# Designing a minibinder against a Lacticaseibacillus DUF2187 protein

The target is a DUF2187 domain-containing protein from Lacticaseibacillus, or possibly one domain of it. Its site includes strand residues such as K28, Q55 and V57, loop residues N17, Y30 and E31, a helical patch at N48, E51 and L52, and the tail from L80 onward.

Target sequence: MDAITRDAIVACAANGNMEHDFIGQVVKVYENSALVQILEHHADDRMNARELLHQVVISLRQMTVMTPGRPAEEEAAEALESVG

Starting binder, 94 residues: DLEDEYRLNRKIFLVRDKETGKYVLIIQVPKRKNEKEIIDELKKLVEEKGKKATLTIIRMKNSIILEISPNSEEDVKLVEEYIKDSKIFKELLQ

Co-folded model of the target and the binder:
């Protein structure tokens, strides 16, 4: 059970904003959700991803860590960095 | 679900800050020539309402994320309504 932290690569379940599962990178973690940069998506979500500017807020319950991000201790103490 | 509250334009989400527990409205804005003017108007709107919220700006490569955190739970709906009814935000989200 890996914690969802900044920079983690996550598998995200389809939701109201994306019709299919997608892969993203966590930008900022909130209490029950995270802002995620969309890295890979189904072809049918091309316009959805574009309209979302390849960024989406999604529930933590709808994501699974594929690659761990920064340690949770470090994230809680640090300021958010822009992903560019 | 929190990410779906203003999903009609797919650029507004309501979340809760992990450290403070305060509500945060997240607005995704594409970078454009008049974004600075629009952000300045948003700052003025927040100030006019007695500073019932704070604004944080996260700059991304192709977009700007605006975090608007009402200072209390009772102000959340007030701020949401100001944002939803604001001509400046309607223009920004088009």
């Amino acid at each position: 059970m890996d914690a969802i932290t900044r920079d983690a690569i996550v598998a995200c379940a389809a939701n109201g904003n994306m019709e299919h599962d997608f892969i993203g990178q966590v930008v900022k973690v909130y209490e029950n959700s995270a802002l995620v940069q969309i890295l890979e998506h189904h072809a049918d979500d091309r316009m959805n991803a574009r309209e979302l500017l390849h960024q989406v807020v999604i529930s933590l319950r709808q994501m699974t860590v594929m690659t761990p991000g920064r340690p949770a201790e470090e994230e809680a103490a640090e300021a958010l960095e822009s992903v560019g | 679900d929190l990410e779906d509250e203003y999903r009609l334009n797919r650029k507004i989400f309501l979340v809760r800050d992990k450290e403070t527990g305060k509500y945060v409205l997240i607005i995704q804005v594409p970078k454009r020539k008049n974004e600075k003017e629009i952000i300045d108007e948003l700052k003025k709107l927040v100030e006019e309402k007695g500073k019932k919220a704070t604004l944080t700006i996260i700059r991304m490569k192709n977009s700007i994320i605006l975090e608007i955190s009402p200072n209390s739970e009772e102000d959340v709906k007030l701020v949401e309504e100001y944002i939803k009814d604001s001509k400046i935000f309607k223009e920004l989200l088009q």

Every structure and effect here comes from computing and comparing modelled interfaces, not from measurement. Substitutions are always in the binder, and each mutant is built on and compared with the running best.

## The face around the target's Y30

What do K to M at position 11 and E to D at position 67 do? K11 grazes the target's E51, while E67 salt-bridges the target's K28 and both hydrogen-bonds to and packs against its Y30.

Prediction: The pair is computed to be unfavorable, so the starting design stays. M11 meets the target's L53, and D67 keeps both polar links but loses the Y30 packing. Aspartate may be too short to cover the ring.

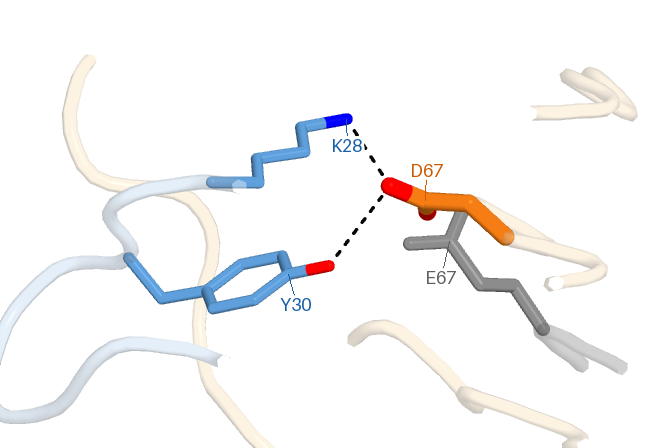
E to D at position 67 beside the target's K28 and Y30, with old side chains gray, new ones orange and target residues blue. Here and below, any dashes link polar atoms that lie close in one sampled model; only those that persist from model to model count as bonds in the text.

How about R to T at position 7, R to L at 10, V to N at 15 and K to H at 18? The arginines hydrogen-bond around the target's N17, and R10 also grips its helical patch. V15 touches the target's Y30 and V57, and K18 its Y30 and E31.

Prediction: Binding is predicted to diminish sharply, with no reliable placement of the binder. Leucine cannot supply R10's polar bonds, though any of the four could contribute.

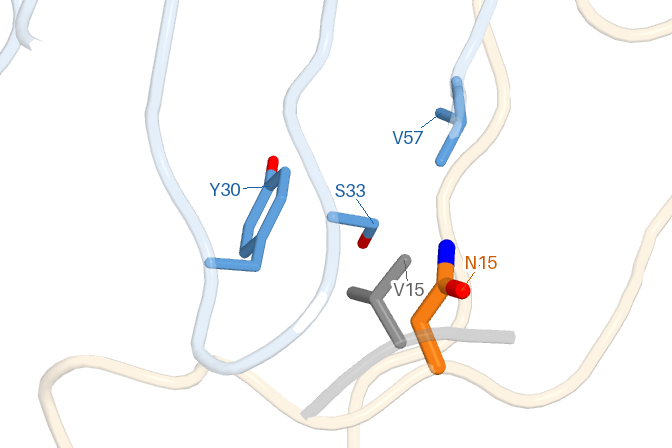
V to N at position 15, overlaid on the earlier pose, with the target's Y30, S33 and V57.

What follows from F to M at position 13, V to I at 15, R to I at 16 and M to W at 60? On the target, F13 touches V56 and V57, V15 touches Y30 and V57, R16 pairs backbones with E31, and M60 rests on V27.

Prediction: The set is computed to be unfavorable, and its pose is uncertain. Bulkier side chains at 15 and 60 may crowd the interface.

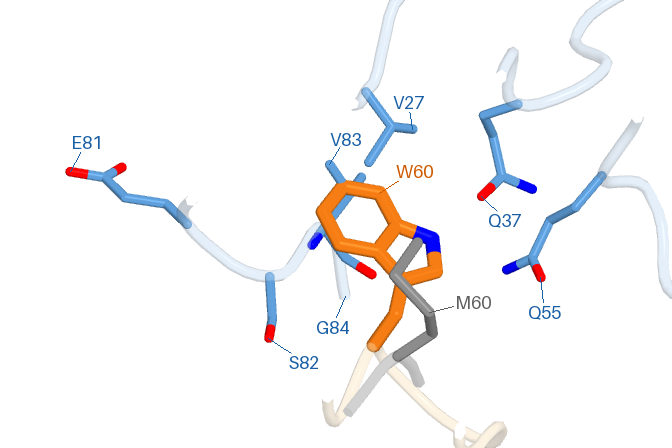
M to W at position 60, overlaid on the earlier pose, near the target's V27, Q37 and Q55.

Does E to K at position 19 matter? This loop residue only brushes the target's A76.

Prediction: The computed effect is neutral, and the substitution is not kept. K19 is equally peripheral, which probably explains why reversing the charge matters so little.

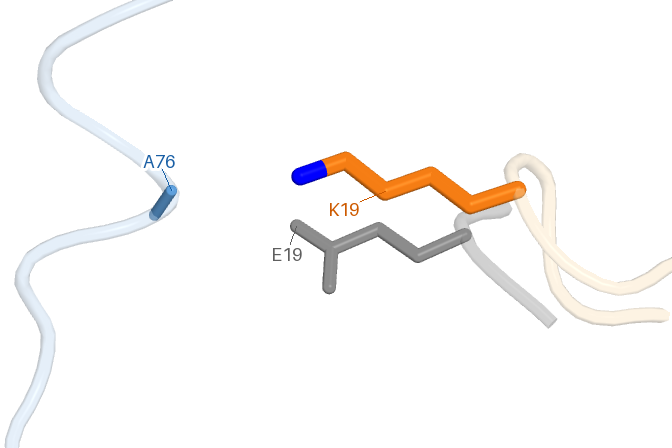
E to K at position 19 near the target's A76.

What about K to V at position 18 with I to E at 65? K18 lies against the target's Y30 and E31, and I65 against its L35.

Prediction: This mutant is computed to be strongly unfavorable and has no dependable pose. A charge beside leucine is a plausible cost, as is the shorter reach at 18.

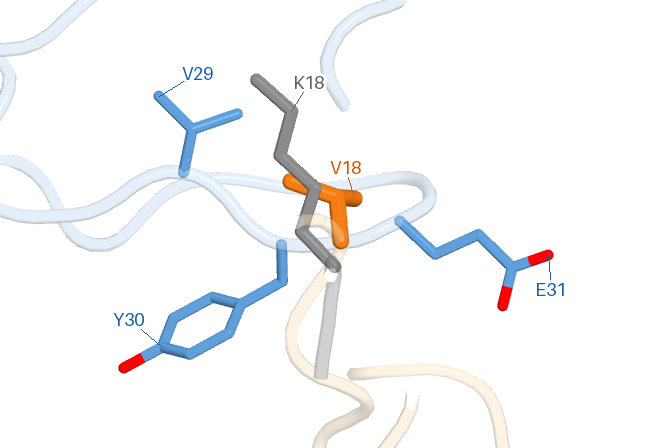
K to V at position 18 with the target's V29, Y30 and E31.

## The target's V57 and the surrounding rim

What happens with F to Y at position 13 and S to T at 72? F13 contacts the target's V56 and V57, while S72 has no lasting contact.

Prediction: The pair is predicted to boost binding and becomes the running best. Y13 retains only the V57 contact and T72 stays off the target, so the contacts do not explain the gain.

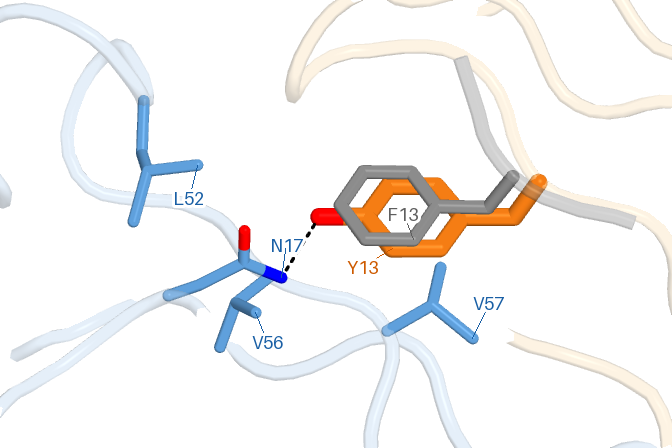
F to Y at position 13 among the target's N17, L52, V56 and V57.

How do E to D at position 3, K to I at 18, K to R at 51 and M to L at 60 fare? E3 is off the interface. K18 now touches the target's Y30 and salt-bridges its E75, K51 touches its G84, and M60 its V27 and Q55.

Prediction: Together they are computed to be unfavorable. L60 keeps its partners, R51 loses contact, and I18 packs against the target's V29 and Y30 without the salt bridge. That lost charge pair may contribute.

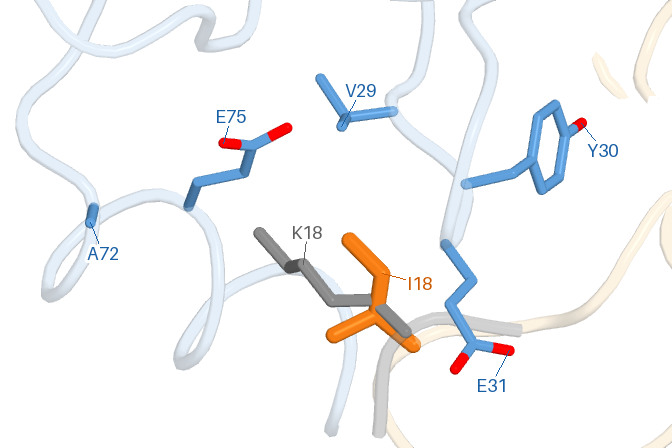
K to I at position 18 with the target's V29, Y30, E31 and E75.

## The target's K28 and its tail

What comes of R to K at position 7, I to L at 57, R to Q at 59 and E to L at 67? R7 and R59 now only skim the target's G16 and E78, respectively. I57 rests on its E81, and E67 holds its K28 and Y30.

Prediction: A steep drop in binding is predicted, without a trustworthy pose. Leucine at 67 can form neither a salt bridge nor a side-chain hydrogen bond, making it a likely suspect.

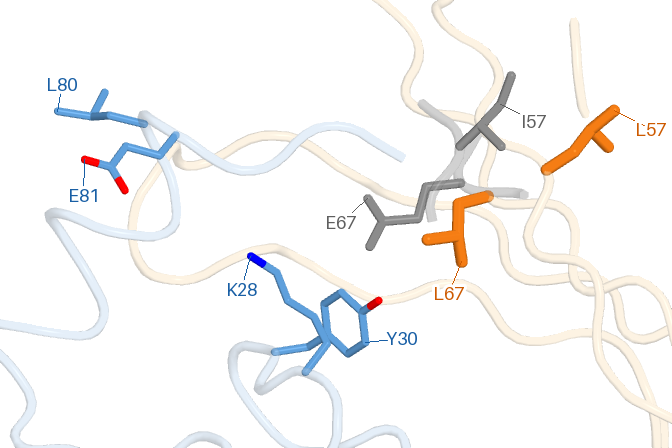
E to L at position 67 and I to L at 57, with the target's K28, Y30, L80 and E81.

And R to Y at position 16, K to E at 43, M to V at 60 and E to M at 67? R16, K43 and E67 salt-bridge the target's E31, E81 and K28, respectively, while M60 touches its V27 and Q55.

Prediction: The combination is computed to be highly unfavorable, with the pose unresolved. It removes the charges behind these salt bridges, and E43 could repel the target's E81.

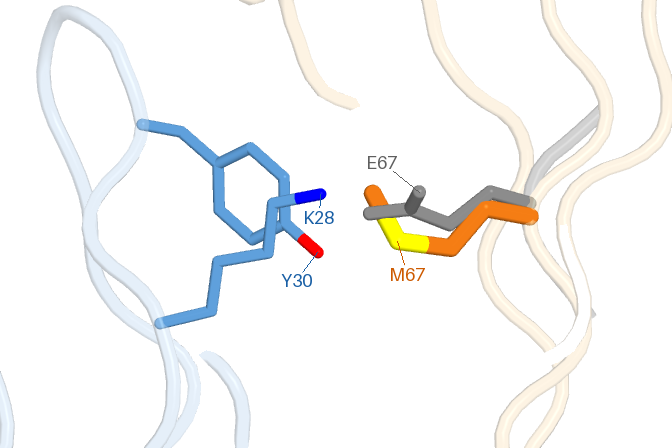
E to M at position 67, overlaid on the earlier pose, beside the target's K28 and Y30.

What do V to S at position 29 and L to P at 55 bring? The binder's V29 grazes the target's L53, and L55 pairs backbones with the target's V83.

Prediction: They are predicted to diminish binding greatly. The pose shifts, P55 loses its contact, and the binder's K43 and I57 lose contacts with the tail. Proline lacks a backbone NH and may distort the strand, while serine could weaken the binder's own packing.

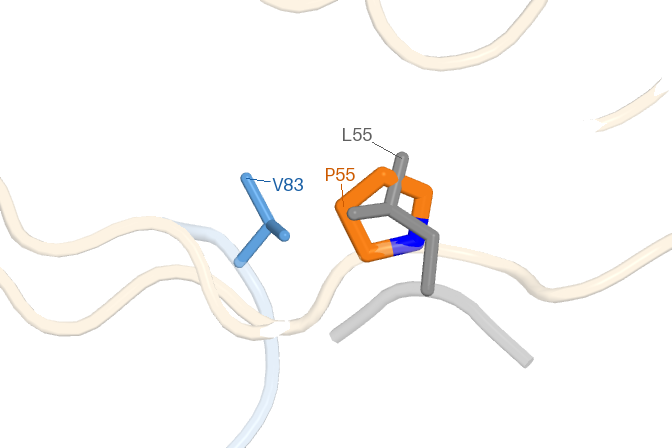
L to P at position 55 beside the target's V83.

What about L to I at position 55 alone, at that same backbone link to the target's V83?

Prediction: Computed binding is essentially unchanged, and leucine stays. The same tail contacts disappear, while the binder's I58 gains the target's L80. Those losses alone therefore seem insufficient to explain the previous mutant's drop.

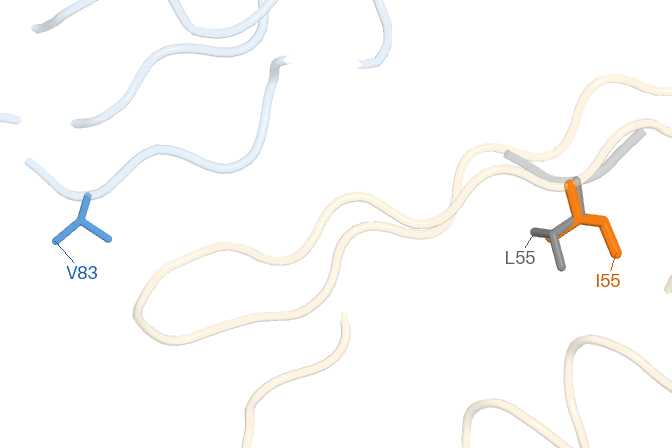
L to I at position 55 beside the target's V83.

How do Y to L at position 13 and R to K at 59 compare? Y13 sits on the target's V57, and R59 skims its E78.

Prediction: The pair is computed to be unfavorable. L13 still meets V57 and K59 brushes the target's L80, but the binder's R10 loses its hydrogen bond to the target's N48. That indirect loss may matter.

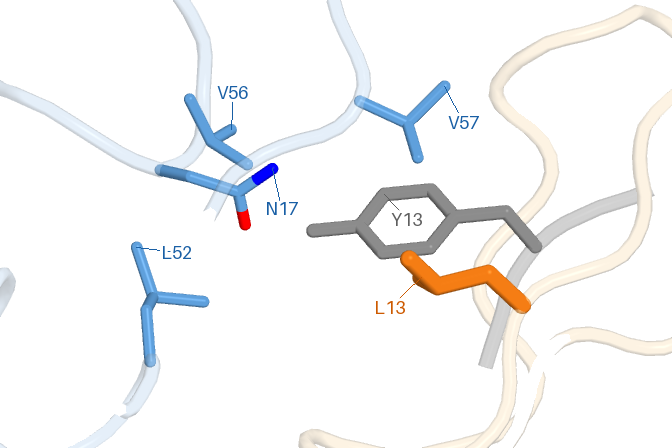
Y to L at position 13 among the target's N17, L52, V56 and V57.

Does T to Q at position 56 register? T56 lightly touches the target's A79, E81 and S82.

Prediction: No real change is computed, so threonine stays. Q56 grazes the target's L80, and the binder's K43 loses its salt bridge to the target's E81, again suggesting that this link is dispensable.

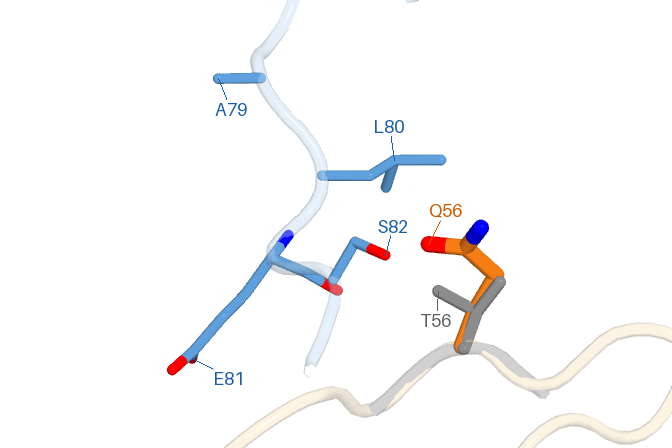
T to Q at position 56 with the target's A79, L80, E81 and S82.

## Around the target's N17 and helical patch

What does R to Q at position 7 do? In the running best, R7 only brushes the target's G16.

Prediction: This single substitution is predicted to boost binding and is carried forward. Q7 hydrogen-bonds to the target's N17, and the binder's R10 gains packing against the target's L52. The shorter, neutral amide probably suits an asparagine partner.

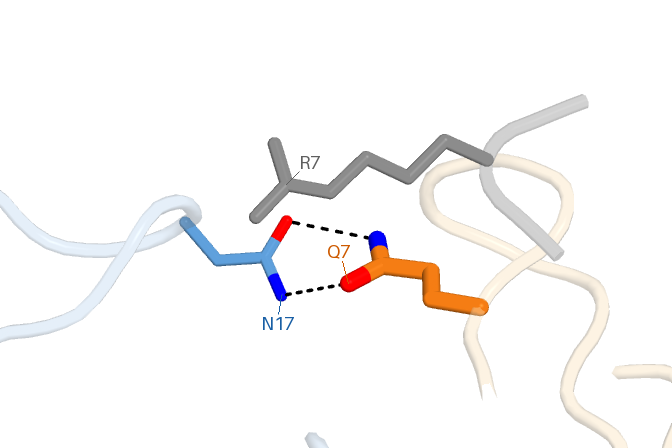
R to Q at position 7 beside the target's N17, with the old binder overlaid on the new pose.

What of Y to M at position 13, L to P at 14, I to P at 57 and M to P at 60? L14 has no stable target contact. Y13 touches the target's V57, I57 pairs backbones with its E81, and M60 meets its V27 and Q55.

Prediction: The mutant is computed to be severely unfavorable, with no credible pose. Prolines in two strands probably disrupt the binder's sheet.

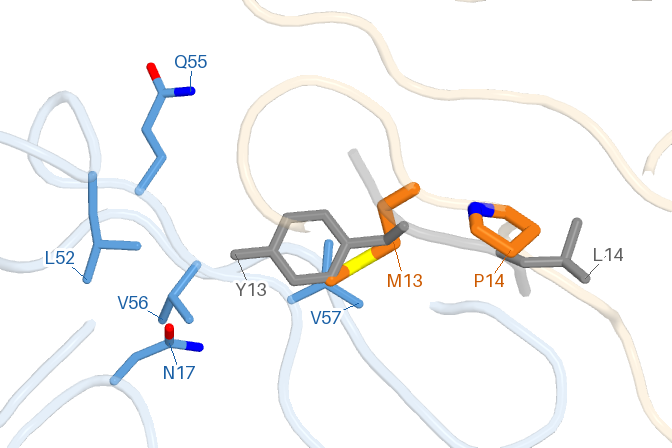
Y to M at position 13 and L to P at 14, overlaid on the earlier pose, near the target's N17, L52 and V57.

What results from E to K at position 3, D to H at 4, Y to R at 6 and Y to N at 13? Only Y13 has a steady target partner, V57.

Prediction: The set is computed to be favorable, and all four join the running best. N13 still touches V57, the others remain off the interface, and the binder's R16 gains a salt bridge to the target's E31. Added positive charge may suit this acidic target, but no single substitution can be credited.

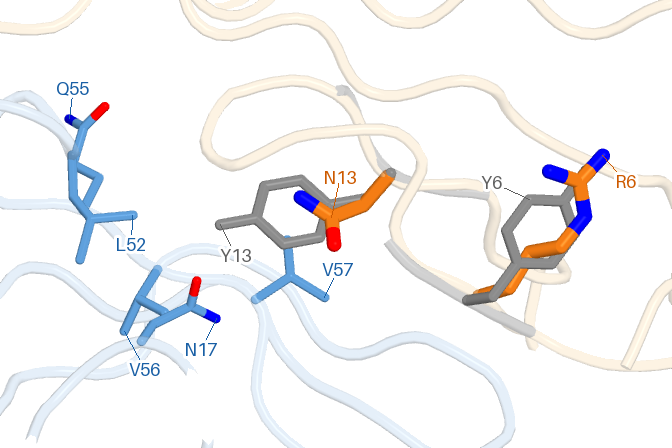
Y to N at position 13 and Y to R at 6, near the target's N17, L52 and V57.

How about R to H at position 10, I to K at 57, R to Q at 59 and I to F at 65? On the target, R10 bonds to N17, N48 and E51, I57 pairs backbones with E81, R59 salt-bridges E81, and I65 touches L35.

Prediction: Binding is predicted to diminish heavily. H10 keeps only packing on the target's L52, K57 and Q59 lose contact, and F65 adds the target's Q55. Histidine probably lacks the reach and charge for arginine's network.

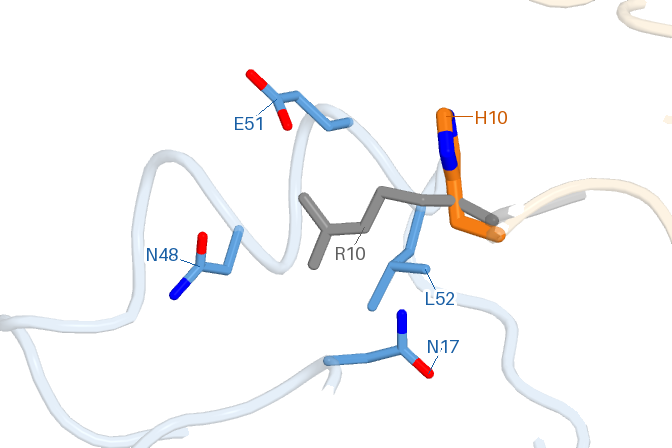
R to H at position 10 with the target's N17, N48, E51 and L52.

## What this target wants

The overall best carries K3, H4, R6, Q7, N13 and T72. Its modelled interface is confident, and it is predicted to bind far better than the start.

Final sequence: DLKHERQLNRKINLVRDKETGKYVLIIQVPKRKNEKEIIDELKKLVEEKGKKATLTIIRMKNSIILEISPNTEEDVKLVEEYIKDSKIFKELLQ

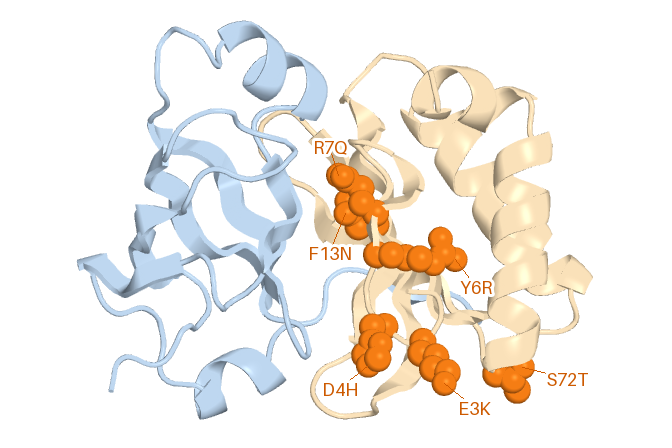
The final complex, with the target pale blue, the binder pale orange and side chains that differ from the start as orange spheres.

The predictions favor glutamine at binder position 7 for the target's N17, the only gain traced to one substitution. They also favor arginine at 10 for the helical patch and glutamate at 67 for the target's K28 and Y30, though both were only replaced in combinations.

The favored design surrounds the target's Y30 with V15, K18 and I26, and pairs R16 with the target's E31. Hydrophobic M60 and I65 cover the target's V27 and L35, while L55 and I57 pair backbones with its tail. Position 13 need not be aromatic, and the changes tried at 19 and 56 make little computed difference. The predictions argue against prolines in the strands, a charge facing the target's L35, and trading the charged anchors for greasy side chains.